Student: The target is UPF0301 protein Ctha_0187, from Chlorobiales.

Target sequence: MLDDYASPKRGILLIAGAQLIDPNFKRSVVLLCEHNEEGTFGLILNKPLDINISEAIEDIEDWDIALHAGGPVQPNTVHVLHRLGDEIEDAIEVVDGVYWGGNYETIRSMINTRHASPDDFRFFLGYSGWGPGQLQQEIDQDSWYQAKATANVVFNPVYDRMWARALRAKGGDYAIIANTPEDPRMN

Starting nanobody sequence: DVQLVESGGGLVQAGGSLGLSCAASGTLRKFSFMGWYRQAPGKQREMVATSDTLGITIYADSAKGRFTISRDNAKNTVYLQMNSLKPEDTAVYYCNYMYYKFFNIYKEYWGQGTQVTVSS

Co-folded model of the target and the binder:
Amino acid sequence: MLDDYASPKRGILLIAGAQLIDPNFKRSVVLLCEHNEEGTFGLILNKPLDINISEAIEDIEDWDIALHAGGPVQPNTVHVLHRLGDEIEDAIEVVDGVYWGGNYETIRSMINTRHASPDDFRFFLGYSGWGPGQLQQEIDQDSWYQAKATANVVFNPVYDRMWARALRAKGGDYAIIANTPEDPRMN
Amino acid sequence: DVQLVESGGGLVQAGGSLGLSCAASGTLRKFSFMGWYRQAPGKQREMVATSDTLGITIYADSAKGRFTISRDNAKNTVYLQMNSLKPEDTAVYYCNYMYYKFFNIYKEYWGQGTQVTVSS
């Protein structure tokens, strides 16, 4: 049975509709990390920045993974997703096997002692935010499609195919939408 | 260590314009934030505008629409174009250079400041 995603919640992927032209969200896939009566917090999963985490954070050495733009809100803040909820306290489980945040000293220790792999982490500058009722209105206008997030999707390093792959996984008419060219000249 | 040299301050009439620049030198990071803060007499230092290495900017509400920050990464220099200046913009303007040591832990460096005075 297909889950009813009419109401957004933690652990949902938002998949930008092909018609969404906002430069911050065009062709984006957003993981909802929190949704409650005060609003919604999400991280864009597929907008890598041209900066590796080791270039951005002095105490992280030799990690060749891209920092991502998590969204336009507070773009000077750093956010983390990881697989290590059993080892990093205070993290919030977003879906099975995907954790948001946690104790920064524990994260630092695991990185610096090589108890963690770069493949277990993703890092973001800024976040995506919606006020109360705002996201539902955008969904009702077909600005976003919804899917259940999985750890395999969240940590998949092939970011430039994530949008189309998420739509194809939904099937039906969504797979047709997935064939929409990003650059109209590539028709 | 990072050294910051500000220039471009001075006296200007209300409604006028002024450009500030700040050159950074020393042991610089590939990714950093540079920006402008200001401090009027008797007031706390406040953010005016910042720009990161990728060109992402943040403006204080008082600066939006009037001030423009830009950054030349090749010269390690940040610029603040201030238009439509008001007497309340009178302050010492400080250049800031900042980078993350770890999450929510960062190092900051400050210039010596340049005076901007806007006459009524």
């Amino acid at each position: 049975m297909l889950d009813d995603y009419a109401s957004p919640k933690r652990g949902i992927l938002l998949i930008a509709g092909a018609q969404l032209i906002d430069p911050n969200f065009k062709r984006s896939v957003v993981l909802l990390c929190e949704h409650n009566e005060e609003g919604t917090f999400g991280l864009i999963l597929n907008k890598p920045l041209d900066i590796n985490i080791s270039e951005a954070i002095e105490d992280i050495e030799d990690w060749d993974i891209a920092l991502h733009a998590g969204g336009p809100v507070q773009p000077n803040t750093v956010h983390v997703l990881h697989r290590l909820g059993d080892e990093i306290e205070d993290a919030i489980e977003v879906v099975d096997g995907v954790y948001w945040g946690g104790n920064y000293e524990t994260i630092r220790s695991m990185i610096n002692t090589r108890h963690a792999s770069p493949d277990d982490f993703r890092f973001f500058l800024g976040y995506s935010g919606w006020g109360p009722g705002q996201l539902q209105q955008e969904i009702d206008q077909d600005s976003w499609y919804q899917a259940k997030a999985t750890a395999n999707v969240v940590f998949n390093p092939v970011y430039d195919r994530m949008w189309a792959r998420a739509l194809r996984a939904k099937g039906g008419d969504y797979a047709i939408i997935a064939n929409t060219p990003e650059d109209p000249r590539m028709n | 260590d990072v050294q910051l040299v500000e220039s471009g301050g001075g006296l200007v009439q209300a409604g006028g314009s002024l450009g500030l620049s700040c050159a950074a030198s020393g042991t610089l990071r590939k990714f950093s934030f540079m920006g402008w803060y200001r401090q009027a007499p008797g007031k706390q230092r406040e953010m005016v505008a910042t720009s990161d290495t990728l060109g992402i900017t943040i403006y204080a509400d008082s600066a939006k629409g009037r001030f423009t920050i830009s950054r030349d990464n090749a010269k390690n220099t940040v610029y603040l174009q201030m238009n439509s200046l008001k007497p309340e913009d009178t302050a010492v303007y400080y250049c800031n250079y900042m980078y993350y040591k770890f999450f929510n832990i960062y190092k900051e460096y400050w210039g010596q400041g340049t005076q901007v005075t806007v006459s009524s």

Tutor: All the structures and outcomes we discuss are computed predictions, with none measured in an experiment.

Student: Numbering sequentially along each chain, what does p.Phe102Ser do in the binder's CDR3?

Tutor: Phe102 lies against target Ile57, Asp59, Ile60, Ile107, Arg108 and Ile111. With serine, the modelled interaction gets stronger, and this variant becomes the current lead. Ser102 only grazes the target and binder Tyr99 loses a hydrogen bond, but neighboring Phe103 gains contacts with target Val80, Arg108 and Ile111. A small residue probably gives that ring room to settle.

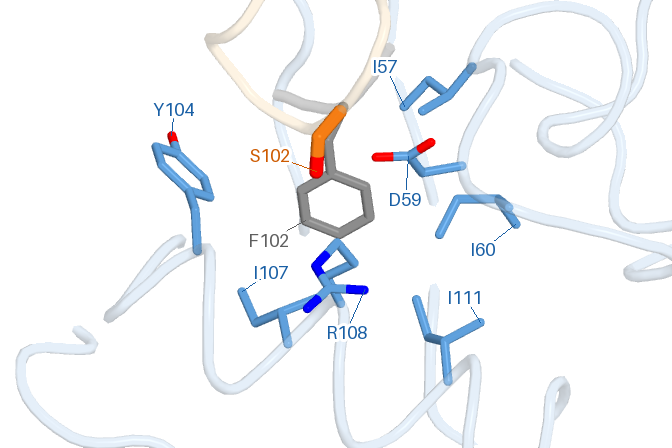
The p.Phe102Ser site, with the old side chain gray, the new one orange and target residues, including Ile57, Asp59 and Arg108, blue. The close-ups each come from a single predicted structure, whose polar contacts are dashed; a bond that most other predictions lack is treated as absent in the text.

Student: What about p.Ser102Tyr at the same spot?

Tutor: Serine makes only glancing contact with target Ile57, Asp59 and Arg108. The tyrosine variant scores below the current lead. It rests against target Asp59 and Arg108 and hydrogen-bonds to Glu105, but binder Phe103 loses its contact with Arg108. The new interactions apparently fail to compensate for disturbing that neighbor.

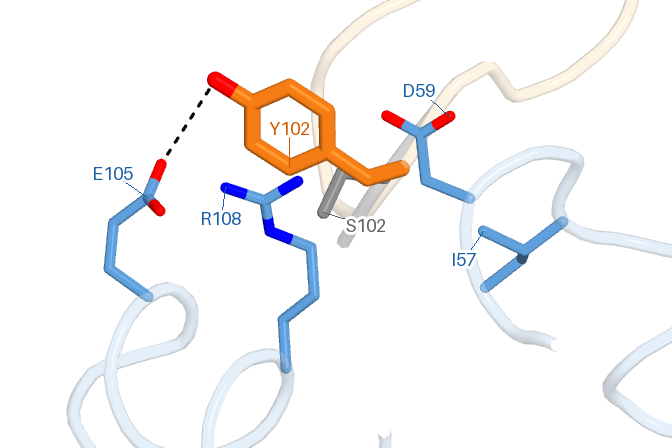
Mutation p.Ser102Tyr beside target Asp59, Glu105 and Arg108.

Student: How does p.Leu54Tyr fare in CDR2?

Tutor: Leu54 touches Leu49 in a target loop. Predicted affinity falls sharply. Tyrosine still touches Leu49, and binder Lys101 even gains a backbone hydrogen bond to target Glu58, so the contacts don't explain the drop. Perhaps a long, rigid ring fits less comfortably here.

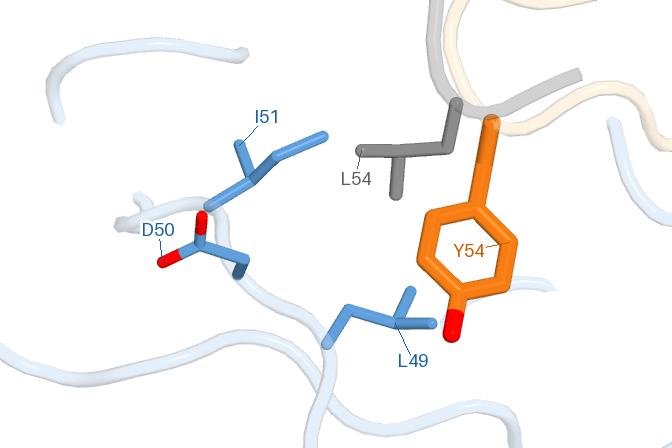
Mutation p.Leu54Tyr with target Leu49, Asp50 and Ile51.

Student: And p.Lys101His in CDR3?

Tutor: Lys101 forms salt bridges with target Glu58 and Asp59, and also lies against Asp59 and hydrogen-bonds to it backbone to backbone. Predicted affinity is essentially unchanged, so lysine stays. Histidine gives up the salt bridges but hydrogen-bonds to Glu58 and keeps the other Asp59 contacts, suggesting that a full positive charge is dispensable.

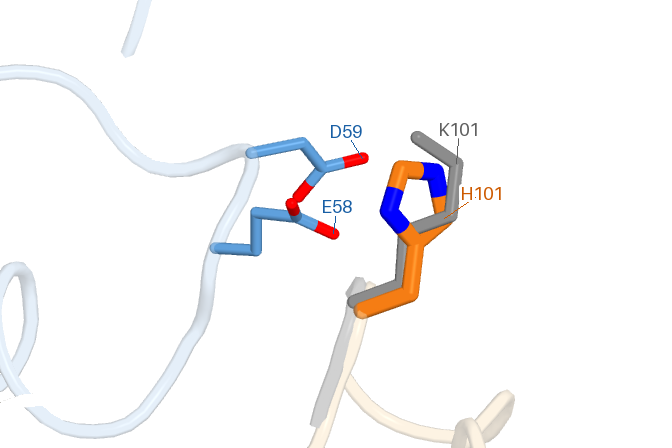
Target Glu58 and Asp59 beside p.Lys101His.

Student: What happens with p.Ser102Lys, one residue along?

Tutor: Ser102 just brushes target Ile57, Asp59 and Arg108. With lysine, the modelled interaction gets weaker. Lys102 leans on Asp59 without forming a salt bridge, while binder Lys101 loses its packing there and Phe103 loses target Ile111. Like the aromatic residues, lysine seems to get in its neighbors' way.

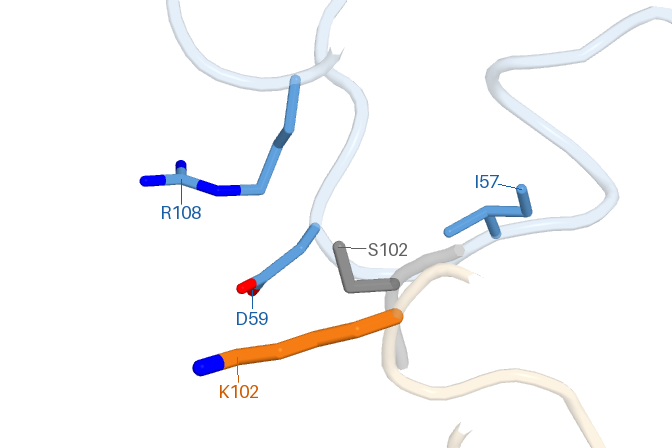
Mutation p.Ser102Lys among target Ile57, Asp59 and Arg108.

Student: In CDR1, p.Phe31Tyr adds a hydroxyl. What follows?

Tutor: Phe31 sits on a hydrophobic patch formed by target Ile51, Ala56 and Leu125. The variant is inferior by the score. Tyrosine keeps the same partners, so the contacts give no clear cause. Its hydroxyl may be costly to draw out of water onto a nonpolar surface.

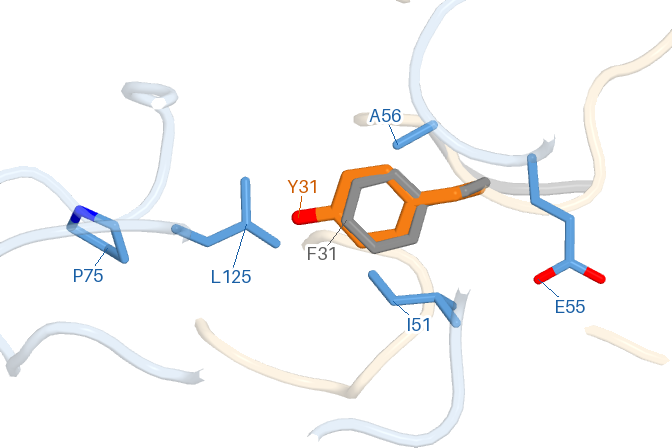
Target Ile51, Ala56 and Leu125 around p.Phe31Tyr.

Student: What does p.Leu54Ser do back in CDR2?

Tutor: Leucine supplies a nonpolar contact with target Leu49. Predicted affinity falls when serine replaces it. The short, polar side chain hardly reaches Leu49, which probably sacrifices useful hydrophobic burial, though the penalty is smaller than with tyrosine.

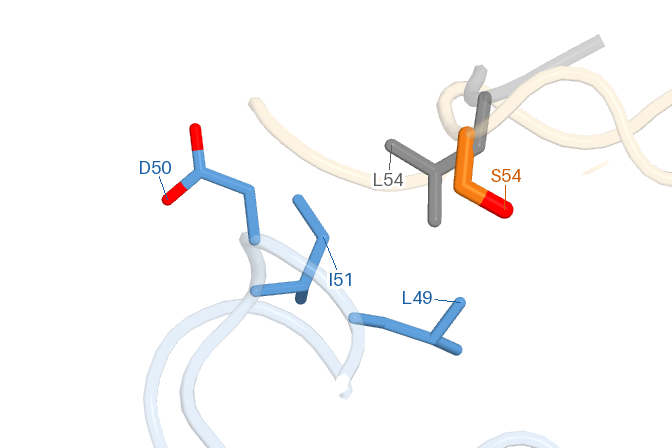
Mutation p.Leu54Ser near target Leu49, Asp50 and Ile51.

Student: How about p.Phe31Val?

Tutor: The binder's phenyl ring spans target Ile51, Ala56 and Leu125. This variant scores far below the current lead. Valine keeps Ile51 and Ala56 and picks up target Glu55, but misses Leu125, and binder Ile58 loses target Asn76. Valine is hydrophobic too, so reach and shape are the likely problems.

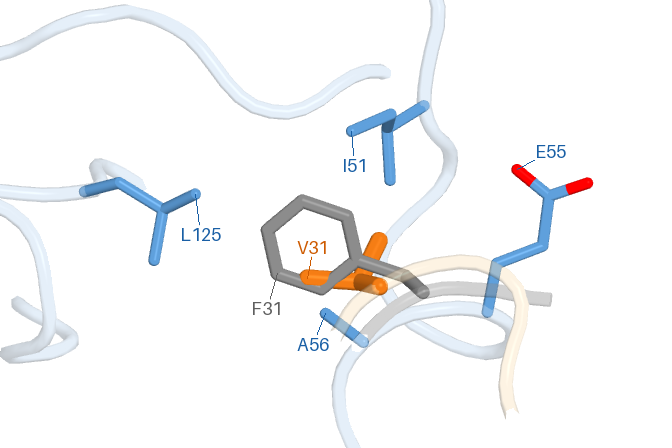
Mutation p.Phe31Val with target Ile51, Glu55, Ala56 and Leu125.

Student: What comes of p.Tyr100Pro in CDR3?

Tutor: Tyr100 nestles against target Ile57, Asn76 and Val78, hydrogen-bonds to the Asn76 backbone, and pairs its own backbone with that of Glu58. The modelled interaction gets much weaker. Proline retains only the Glu58 bond, and binder Ile58 again parts from Asn76. Removing the aromatic ring probably leaves this surface uncovered, and proline may also strain the loop.

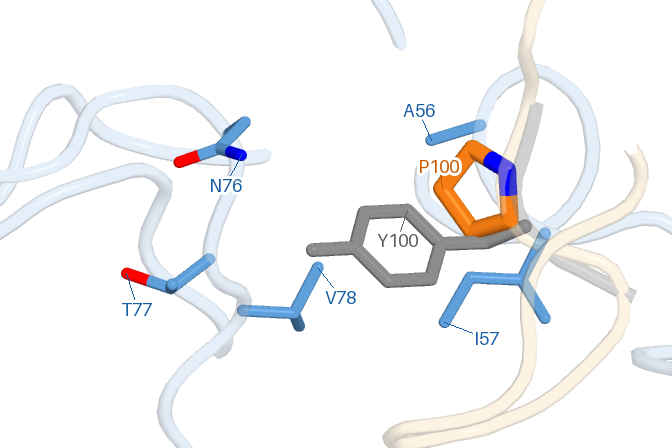
Target Ile57, Asn76 and Val78 around p.Tyr100Pro.

Student: And p.Phe31Ile in CDR1?

Tutor: We start again from phenylalanine on target Ile51, Ala56 and Leu125. Predicted affinity falls steeply. Like valine, isoleucine reaches Ile51 and Ala56 but not Leu125, and the contact between binder Ile58 and target Asn76 disappears. A side chain that branches close to the backbone seems a poor substitute for a flat ring.

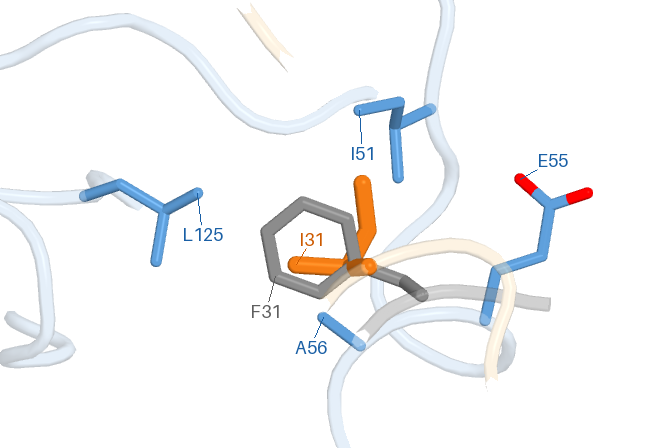
Mutation p.Phe31Ile beside target Ile51, Ala56 and Leu125.

Student: What does p.Phe33Leu do in the same loop?

Tutor: Phe33 rests on target Asn76. By the score, the leucine variant is inferior. Leucine still meets Asn76, and binder Tyr99 regains its hydrogen bond to target Glu58, but binder Ile58 loses Asn76. The broader ring may help hold that target loop against CDR2.

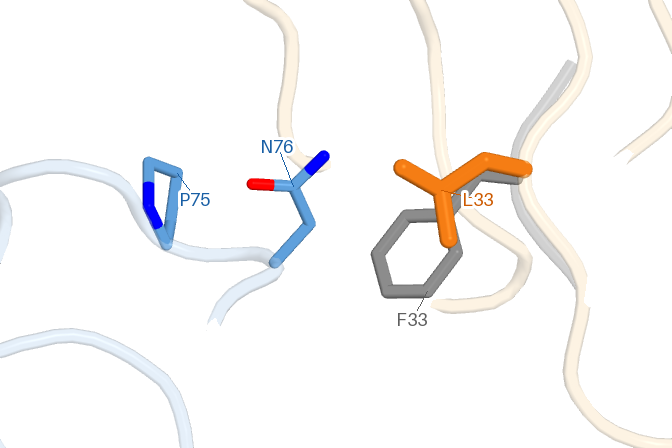
Target Pro75 and Asn76 next to p.Phe33Leu.

Student: And p.Lys30Leu, also in CDR1?

Tutor: Lys30 lies along Glu55 in a target helix and forms a salt bridge with it. The modelled interaction gets weaker. Leucine scarcely contacts Glu55 and cannot pair with its charge, so losing the salt bridge is the likely cost.

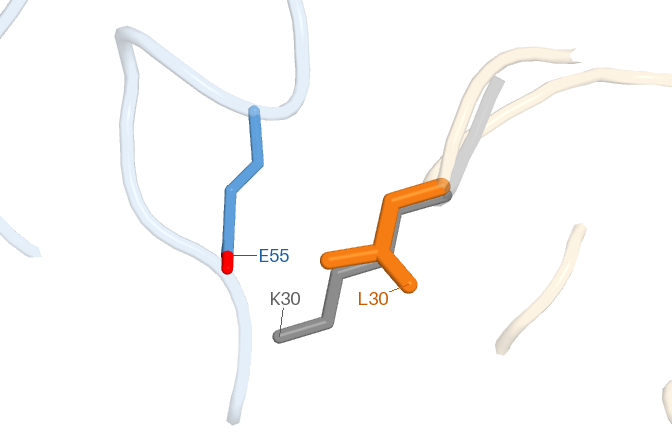
Mutation p.Lys30Leu beside target Glu55.

Student: In CDR3, p.Tyr100Phe removes a hydroxyl. What follows?

Tutor: Tyrosine hydrogen-bonds to the backbone of target Asn76 and packs against Ile57, Asn76 and Val78. Predicted affinity rises, and this variant, which also carries Ser102, becomes the current lead. Phe100 loses that bond, keeps the packing and the backbone link to target Glu58, and adds target Ala56, Thr77 and Leu125.

Elsewhere in the binder, Tyr106 now bonds to the Asn76 backbone, Asn104 meets Val78, and Arg29 loses its bond to target Ser54. Without the hydroxyl, the ring probably settles further into the hydrophobic surface while Tyr106 takes over the polar role.

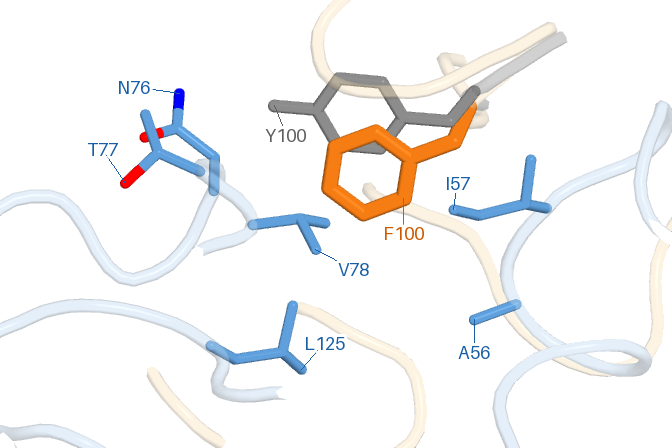
Mutation p.Tyr100Phe among target Ala56, Ile57, Asn76, Thr77, Val78 and Leu125.

Student: How does p.Ile58Leu in CDR2 compare with that design?

Tutor: Binder Ile58 contacts target Pro75 and Asn76. The variant scores about level with the current lead, so isoleucine stays. Leucine only skims Pro75, while binder Arg29 recovers its bond to the target Ser54 backbone. Either these changes offset each other or the lost packing contributes little.

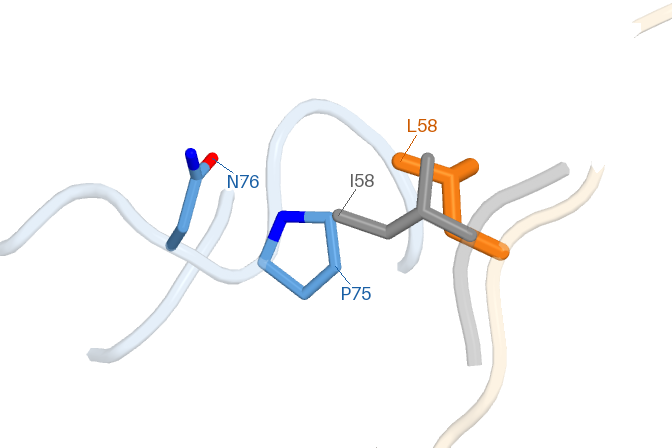
Mutation p.Ile58Leu with target Pro75 and Asn76.

Student: What about p.Arg29Met in CDR1?

Tutor: Arg29 hydrogen-bonds to the backbone of target Glu55 and lies against Glu58. Predicted affinity holds roughly steady, and arginine is retained. Methionine lies across target Ala56, Ile57 and Glu58, plausibly trading the hydrogen bond for packing of similar value.

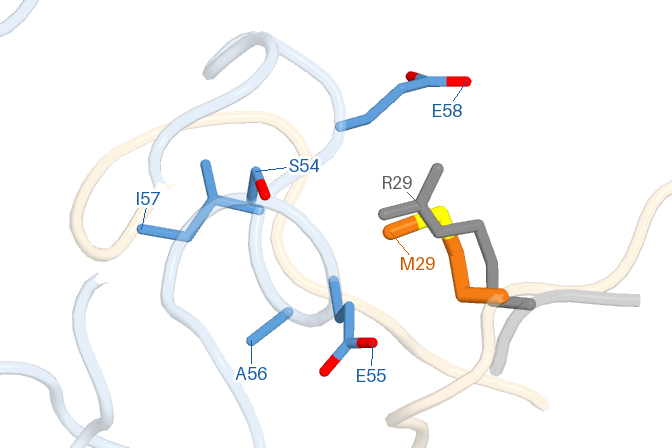
Target Ser54 through Glu58 alongside p.Arg29Met.

Student: What happens with p.Lys101Pro in CDR3?

Tutor: Lysine pairs with the charges of target Glu58 and Asp59, and also has packing and a backbone bond with Asp59. The proline variant is far inferior by the score. Of those contacts, only the backbone bond survives. Others rearrange: binder Phe100 loses target Ala56, Ser102 bonds to Asp59, and binder Arg29 swaps its contacts for a salt bridge with Glu58. Since histidine loses the salt bridges without penalty, the likelier cause is proline's rigid backbone or its lack of any polar side chain.

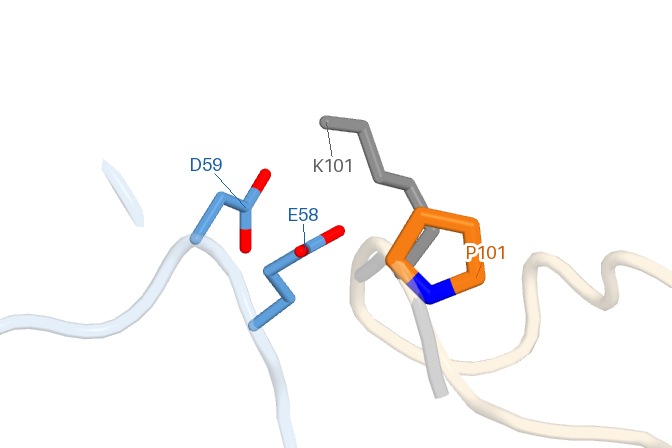
Mutation p.Lys101Pro next to target Glu58 and Asp59.

Student: How does p.Phe31Trp fare in CDR1?

Tutor: In the current lead, Phe31 still covers target Ile51, Ala56 and Leu125. With tryptophan, predicted affinity falls. It touches the same residues, and binder Arg29 regains its bond to target Ser54, so the contacts leave the result unexplained. The larger ring may fit the patch less snugly.

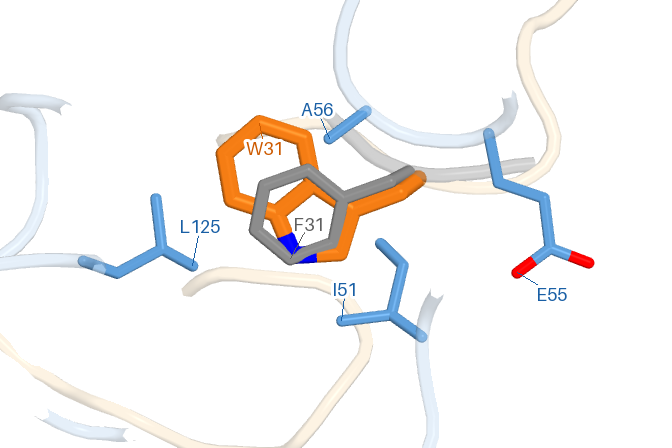
Target Ile51, Ala56 and Leu125 around p.Phe31Trp.

Student: And p.Phe31Glu?

Tutor: This replaces the ring on target Ile51, Ala56 and Leu125 with an acidic side chain. The variant scores below the current lead. Glutamate keeps Ile51 and Ala56 but loses Leu125, while binder Phe33 gains target Pro75. A charge probably suits this patch poorly. Still, the penalty is smaller than those for valine and isoleucine against the earlier lead, so losing Leu125 is unlikely to explain their larger drops alone.

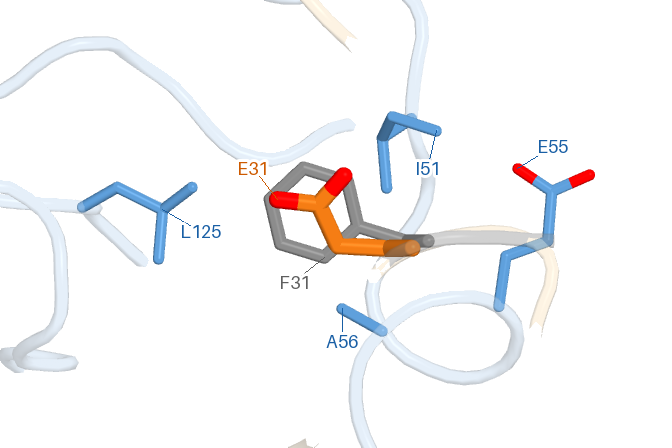
Mutation p.Phe31Glu with target Ile51, Glu55, Ala56 and Leu125.

Student: Which design is best overall?

Tutor: The one carrying p.Tyr100Phe/p.Phe102Ser. It scores far above the starting nanobody, and its interface is predicted with confidence.

Final sequence: DVQLVESGGGLVQAGGSLGLSCAASGTLRKFSFMGWYRQAPGKQREMVATSDTLGITIYADSAKGRFTISRDNAKNTVYLQMNSLKPEDTAVYYCNYMYFKSFNIYKEYWGQGTQVTVSS

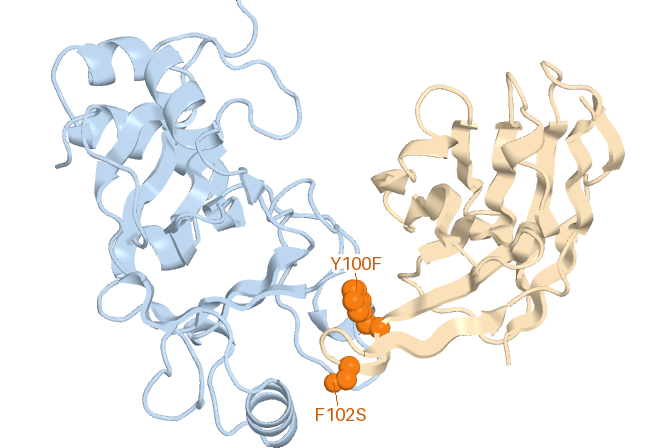
The whole final complex, with the target pale blue, the binder pale orange and the p.Tyr100Phe/p.Phe102Ser side chains as orange spheres.

Student: So what does this target want from a binder?

Tutor: The predictions favor plain phenyl rings on its hydrophobic surface. Binder Phe31 covers target Ile51, Ala56 and Leu125, and outscores every replacement tried. Binder Phe100 spans target Ala56, Ile57, Val78 and Leu125. Binder Phe103 reaches target Ile57, Val80, Phe123 and the helix bearing Ile107 and Ile111, though its importance is inferred from contacts alone. A small residue at binder position 102 appears to give it room.

Around that core, the predictions favor binder Leu54 against target Leu49, Phe33 against target Asn76, and a positive Lys30 opposite target Glu55. Binder position 101 accepts lysine or histidine beside the target's acidic Glu58 and Asp59, while positions 29 and 58 tolerate methionine and leucine respectively.

The changes to avoid most, by predicted affinity, are proline at binder position 100 or 101, valine or isoleucine at 31, and tyrosine at 54. Bulky side chains at 102 are also disfavored, even though they touch more of the target than serine does.